Biochemist: The target is a glutaredoxin domain-containing protein from the TACK group: MVTKVKLYVSPQCPRCEVLKKALNEMGVKYDVLDISESDVMADLVMKDIFLTETPALELGNRFFYAEDLFNGDKLLIDKLREILKSKEEG

The starting binder is a nanobody: QLQLVESGGGLVQAGGSLRLSCTASGSINGMGWFRQGPGKEREFVASISKSGGSTYYVDSVKGRFTISRDNAKNTLYLQMNSLKSEDTAVYYCAAPVRRGREYTVHWGKGTRVTVSS

Modelled complex:
Amino acid sequence: MVTKVKLYVSPQCPRCEVLKKALNEMGVKYDVLDISESDVMADLVMKDIFLTETPALELGNRFFYAEDLFNGDKLLIDKLREILKSKEEG
Amino acid sequence: QLQLVESGGGLVQAGGSLRLSCTASGSINGMGWFRQGPGKEREFVASISKSGGSTYYVDSVKGRFTISRDNAKNTLYLQMNSLKSEDTAVYYCAAPVRRGREYTVHWGKGTRVTVSS
Repeated sequence: MVTKVKLYVSPQCPRCEVLKKALNEMGVKYDVLDISESDVMADLVMKDIFLTETPALELGNRFFYAEDLFNGDKLLIDKLREILKSKEEG
Repeated sequence: QLQLVESGGGLVQAGGSLRLSCTASGSINGMGWFRQGPGKEREFVASISKSGGSTYYVDSVKGRFTISRDNAKNTLYLQMNSLKSEDTAVYYCAAPVRRGREYTVHWGKGTRVTVSS
């Protein structure tokens, strides 16, 4: 079963662009949701999630936050691969 | 245990201003404000990152409300200008807290804001 990938972003977010590029290079399909839109943040709070940093990834019912994916501005590419591989195995 | 205590609410005439404060009992990451109007669901108002470098607002308050923080005092602020009757609500301070794999959102008890015409 393919788990849906959601990418949470904000305007003027260099780390968001880095993560998008990596996901695209890996052939991963994802939906983009901008937390500056009020309905996006409202839906997150309904799930007991309150994002104050971007980017974040939602894979099914799991969230991975900017501090999980980046060391400073550097994407932790090996961790991202492990996260995405776990999604496929279910 | 993280404690969040709001203050600064009150009765104000439309067009007026109020400044809300939220003091945290310990170090915190990002923070924000939510509100719940009479008979309505709790809605997002504004958020600010740990550094204070990123802020987000619901459209209905953009240009009227300003979120800020003083990390030395562990205090979050919401400056509310040009208040409208629809801003009447209980305002809650909120902070995401992460311990290992556990993630929760901590909420204050709220402070009431009433905007009269």

Where do they meet?

Structural biologist: Around target F50, which contacts binder F34, F44, S47, A94, P96 and V105. Nearby, binder R98 forms salt bridges with target E67 and D68. Numbering is sequential along each chain. All structures and binding effects here are computed, with nothing made or measured.

Biochemist: What do N29D and E102L do together?

Structural biologist: Neither original residue has a steady target contact. Predicted affinity is lower, and no reliable pose emerges. The contacts don't explain why.

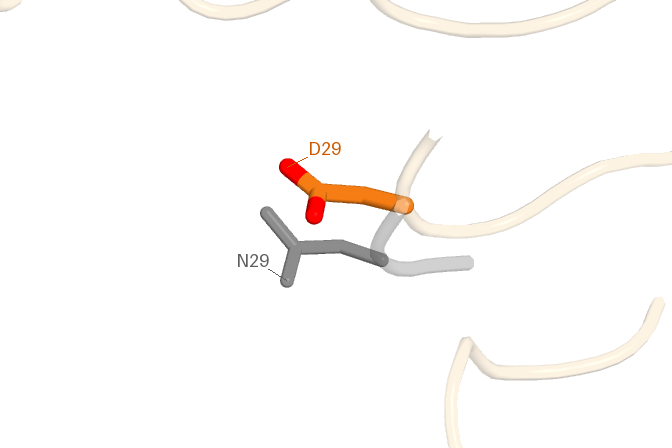
Close-up of N29D with no target residue in range; close-ups show old side chains gray, new ones orange and target residues blue. Dashes in these pictures mark polar contacts in a single prediction; the text goes by what most predictions agree on, which may be fewer bonds.

Biochemist: And S47F with A94W?

Structural biologist: Both small residues lie against target F50. The pair is predicted to be damaging, leaving the binder's placement uncertain. Two added aromatic groups may crowd that ring.

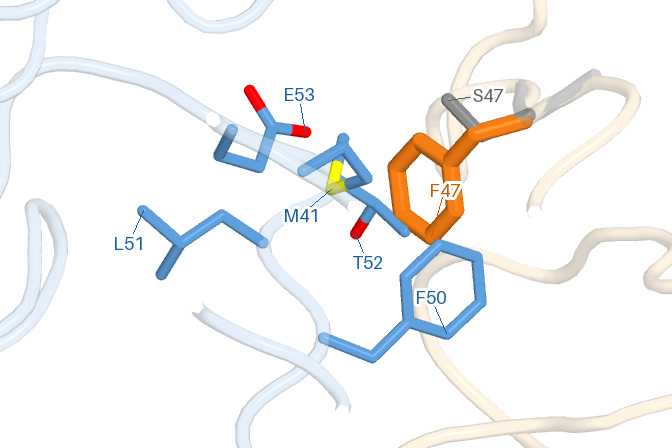
S47F overlaid on the earlier pose, near target M41, F50 and T52.

Biochemist: What about P96G and T104P?

Structural biologist: Binder P96 rests on target F50 and T52, while binder T104 grazes target D48. The mutations are predicted to be tolerated, without clear gain, so the start remains the best design so far. Glycine only brushes target F50, and binder S47 loses its packing there. New backbone hydrogen bonds from binder R101 and Y103 to target Y65 and F50, respectively, may compensate.

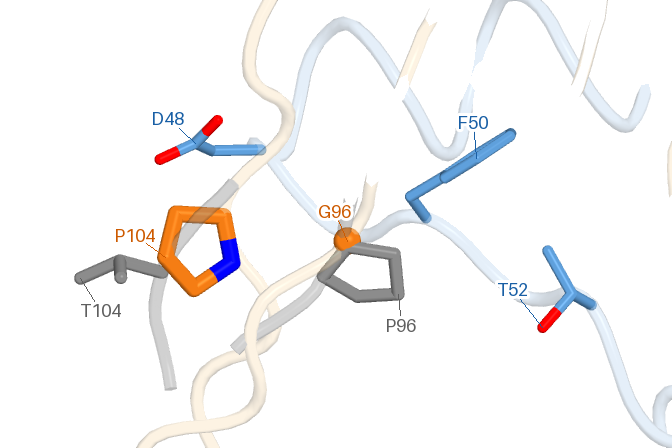
P96G and T104P beside target D48, F50 and T52.

Biochemist: How do P96S, E102L and Y103K fare?

Structural biologist: Binder P96 and E102 begin as before, and Y103 contacts target Y65 and hydrogen-bonds to the target F50 backbone. Predicted affinity is higher, making this the best design so far.

Binder S96 now hydrogen-bonds to that backbone, and L102 settles against hydrophobic target I49 and F63. Binder K103 uses its backbone to bond with target F50 and Y65, and its charge to pair with target E67. Any of these could contribute.

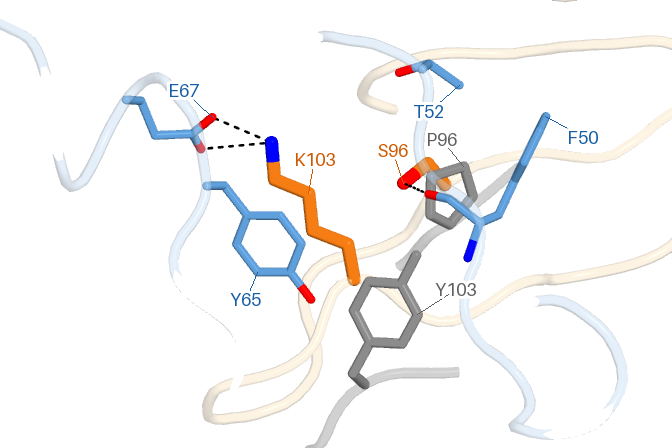
Y103K and P96S, with the earlier binder overlaid on the variant's pose, near target F50, Y65 and E67.

Biochemist: From there, what about S96A and L102E?

Structural biologist: The serine bonds to target F50, and the leucine covers target I49 and F63. This variant is predicted to diminish binding greatly and lacks a dependable pose. Losing the hydroxyl and putting charge against a hydrophobic patch are both plausible causes.

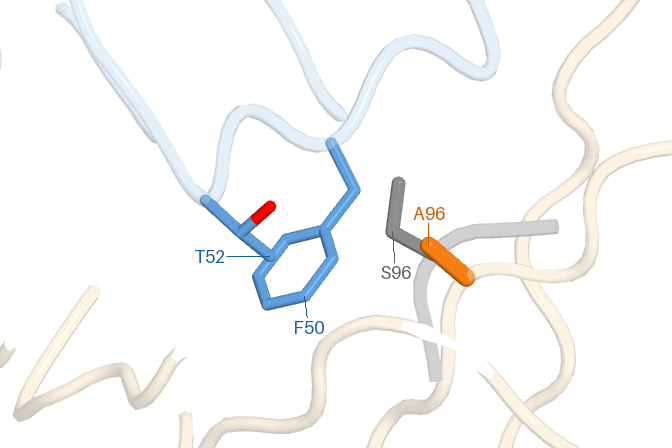
S96A beside target F50 and T52.

Biochemist: And A95E, S96Y and R101D?

Structural biologist: Binder A95 skims target F50, S96 bonds to it, and binder R101 lies near the like-charged target R62. Predicted affinity is far lower. The geometry is uncertain, but glutamate and tyrosine may not fit around target F50.

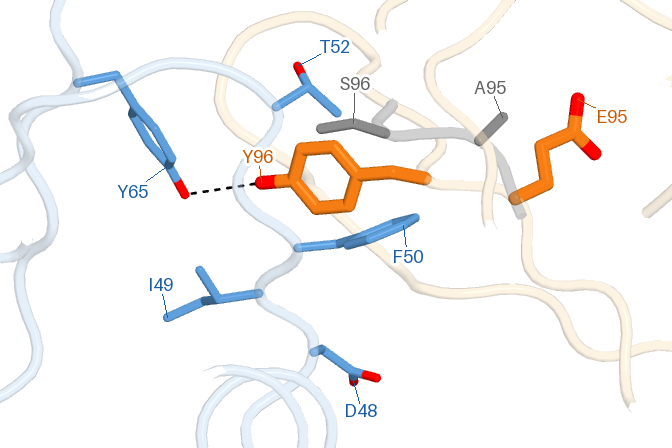
S96Y and A95E near target D48, F50 and Y65.

Biochemist: What happens with S96I and K103Y?

Structural biologist: Both original residues bond to target F50, and the lysine also pairs with target E67. The combination is predicted to be severely damaging, with no convincing placement. Tyrosine was accommodated in the start, but giving up the charge and the serine hydroxyl together may cost too much.

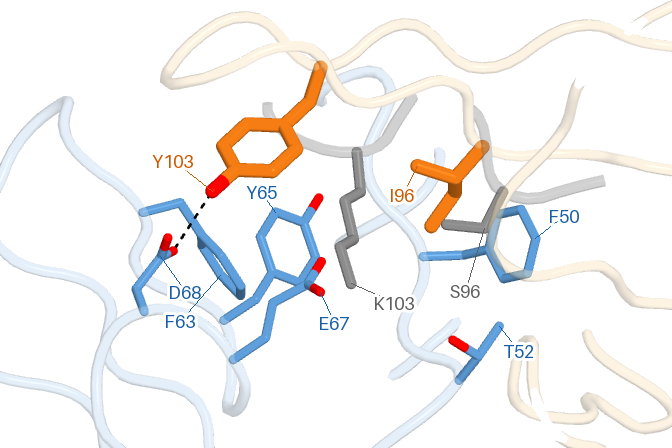
K103Y and S96I near target F50, Y65 and E67.

Biochemist: How about M31V and G32L?

Structural biologist: Both old residues lightly touch target F50, and the methionine also grazes target T52. Predicted affinity is much lower, and the pose is unresolved. Leucine may need space or backbone geometry that the glycine position cannot offer.

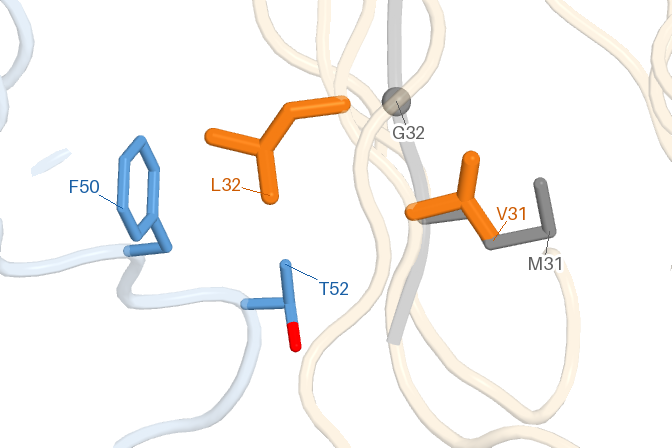
G32L and M31V beside target F50 and T52.

Biochemist: And R98K with R101Y?

Structural biologist: Binder R98 lies on target Y65 and bridges target E67 and D68; binder R101 neighbors target R62. The mutations are predicted to diminish binding sharply. No trustworthy pose results. Lysine keeps the charge but perhaps cannot span both acids as arginine does, though the tyrosine could also be responsible.

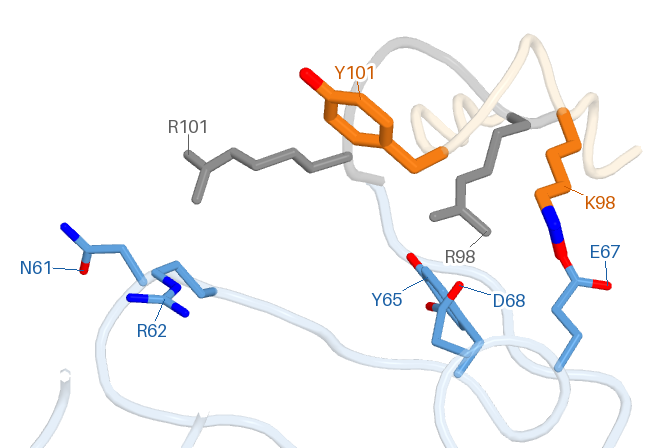
R98K and R101Y near target R62, Y65, E67 and D68.

Biochemist: What do M31S, S47F and Y56L give?

Structural biologist: The methionine brushes target F50 and T52, the serine contacts target F50, and the tyrosine rests on target S10 and I35. Predicted affinity is far lower, without a clear arrangement. Crowding by phenylalanine is again a possibility.

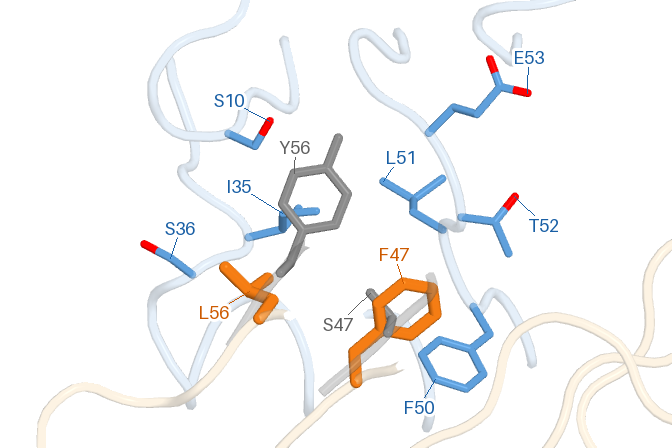
Y56L and S47F near target S10, I35, F50 and T52.

Biochemist: What about N29D with I48L?

Structural biologist: Binder N29 has no steady partner, and I48 just reaches target T52. The pair is predicted to be advantageous and joins the best design so far. Leucine keeps that faint touch, while aspartate sits near the like-charged target E67, so the contacts leave the gain unexplained. N29D and E102L are now both retained despite faring worse together earlier, which suggests that context matters.

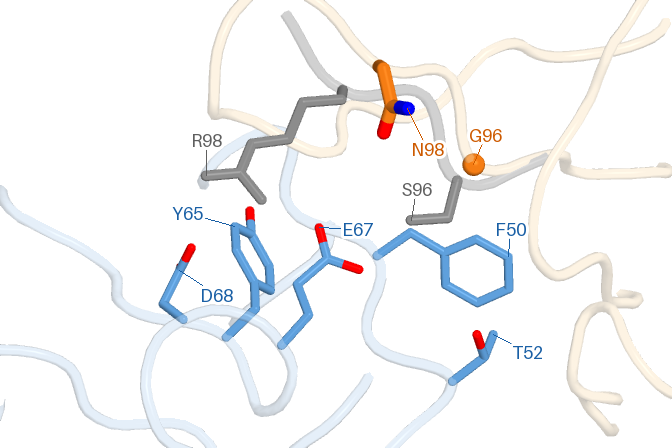
Close-up of I48L, with no target residue near enough to draw.

Biochemist: And M31F with K103E?

Structural biologist: The methionine skims target F50 and T52; the lysine engages target F50, Y65 and E67. This variant is predicted to be highly damaging and cannot be placed reliably. Repulsion between the new glutamate and target E67 is a likely contributor.

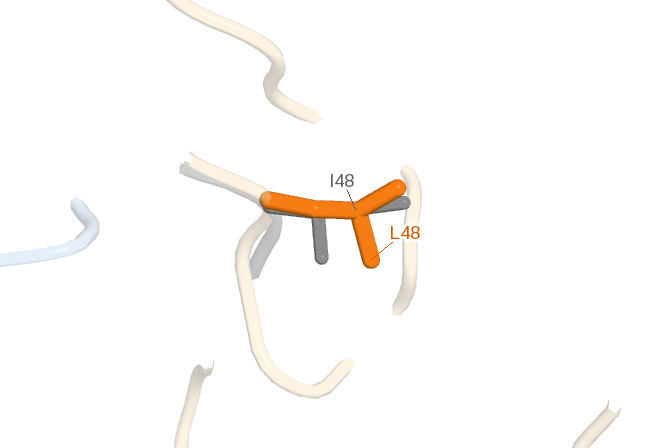
K103E near target F50, Y65 and E67.

Biochemist: How do A95V and K103L compare?

Structural biologist: The alanine grazes target F50, and the lysine has those same partners. Predicted affinity is lower than for the best design so far. Valine still grazes, and leucine preserves the backbone bonds and packing against target Y65. The salt bridge disappears, suggesting that the charge matters, although the valine's effect isn't separated.

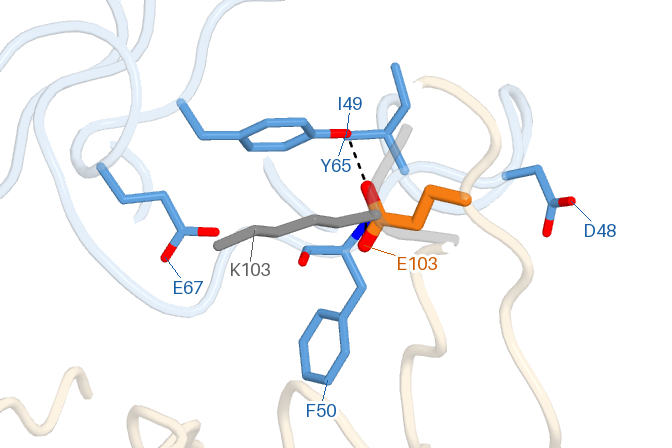
K103E near target D48, I49, F50, Y65 and E67.



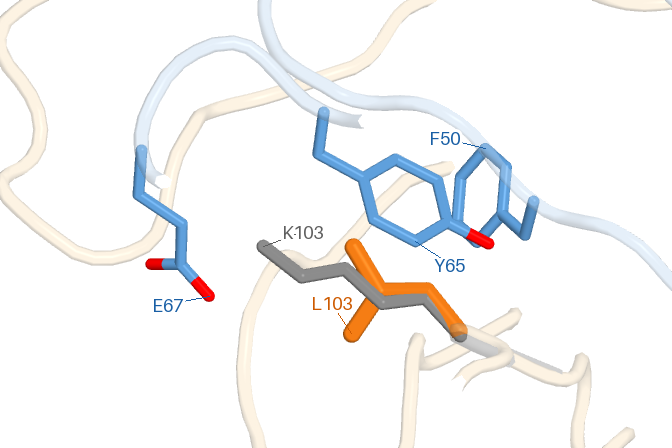
K103L beside target F50, Y65 and E67.

Biochemist: What follows from G30L and Y56K?

Structural biologist: The glycine just touches target T52, and the tyrosine lies against target S10 and I35. Predicted affinity is much lower, with placement in doubt. Leucine may distort the binder loop, or lysine may suit hydrophobic target I35 poorly.

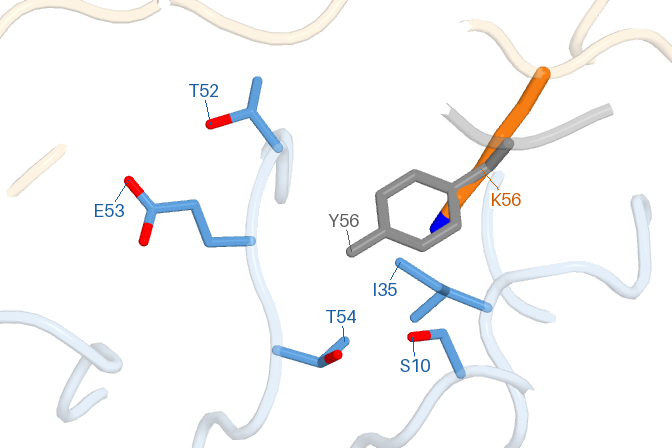
Y56K near target S10, I35 and E53.

Biochemist: And Y56T with R101G?

Structural biologist: The tyrosine has those same contacts, while the arginine brushes target R62, F63 and Y65. These mutations are predicted to boost binding, giving a new best design so far. Threonine nestles against target I35 and S36, and glycine faintly touches target F63 and Y65. A compact fit or less repulsion from target R62 could explain it.

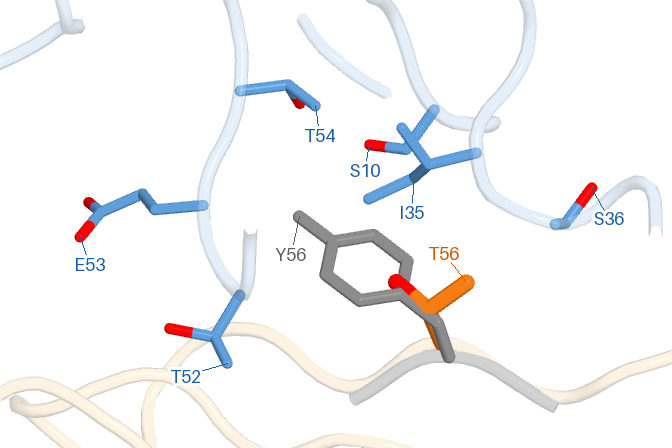
Y56T near target S10, I35 and S36.

Biochemist: What about G32R, R98K and L102Y?

Structural biologist: The glycine borders target F50, the arginine engages target Y65, E67 and D68, and the leucine covers target I49 and F63. Together the mutations are predicted to be very damaging, and no credible pose emerges. Added bulk and altered salt bridges may both contribute.

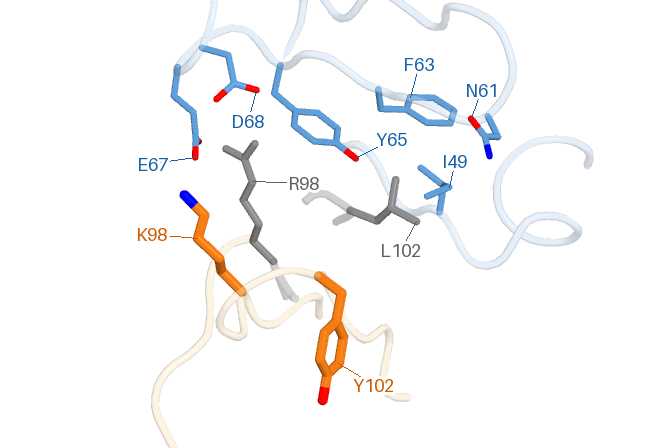
L102Y and R98K overlaid on the earlier pose, near target I49, F63, E67 and D68.

Biochemist: And S47Y with G101A?

Structural biologist: The serine sits against target F50 and T52, and the glycine skims target F63 and Y65. Predicted affinity is far lower, with no settled pose. Every variant with an aromatic at binder 47 fares worse, hinting at limited room, though none isolates that mutation.

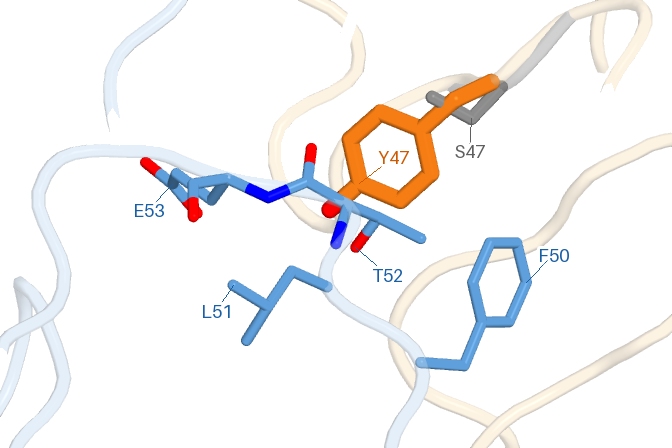
S47Y overlaid on the earlier pose, near target F50, T52 and E53.

Biochemist: Which design is best overall?

Structural biologist: The one carrying N29D, I48L, Y56T, P96S, R101G, E102L and Y103K. Its predicted affinity is far higher than the start's, and its interface is modelled with moderate confidence.

Its sequence is: QLQLVESGGGLVQAGGSLRLSCTASGSIDGMGWFRQGPGKEREFVASLSKSGGSTTYVDSVKGRFTISRDNAKNTLYLQMNSLKSEDTAVYYCAASVRRGGLKTVHWGKGTRVTVSS

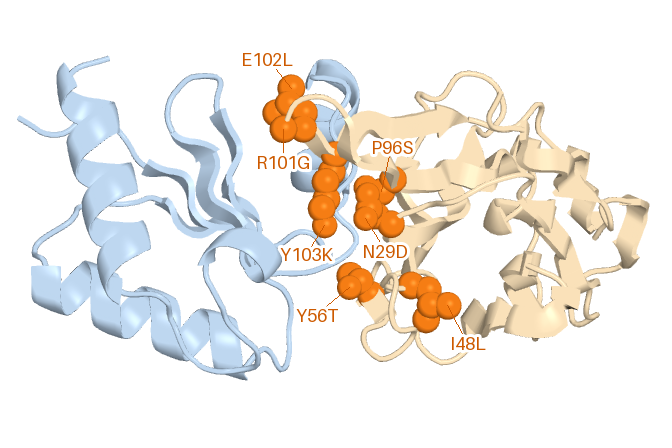
The final complex, with the target pale blue, the binder pale orange and side chains differing from the start as orange spheres.

Biochemist: So what does this target want?

Structural biologist: The predictions favor enclosing target F50 with binder F34, V105 and small residues at 47, 94 and 96, where serine adds a hydrogen bond. Binder F44 and W107 cover target M41 and V45, leucine at binder 102 suits target I49 and F63, and the backbone at binder 103 and 105 bonds to target F50 and D48. Binder R98 and K103 supply positive charge for the acidic patch at target E67 and D68, while binder T56 and G101 are favored as a pair.

Because the mutations come in groups, individual preferences remain inferences. The predictions favor avoiding bulk at binder 32, 47, 94 and 96, lysine in place of arginine at 98, and loss or reversal of the charge at 103.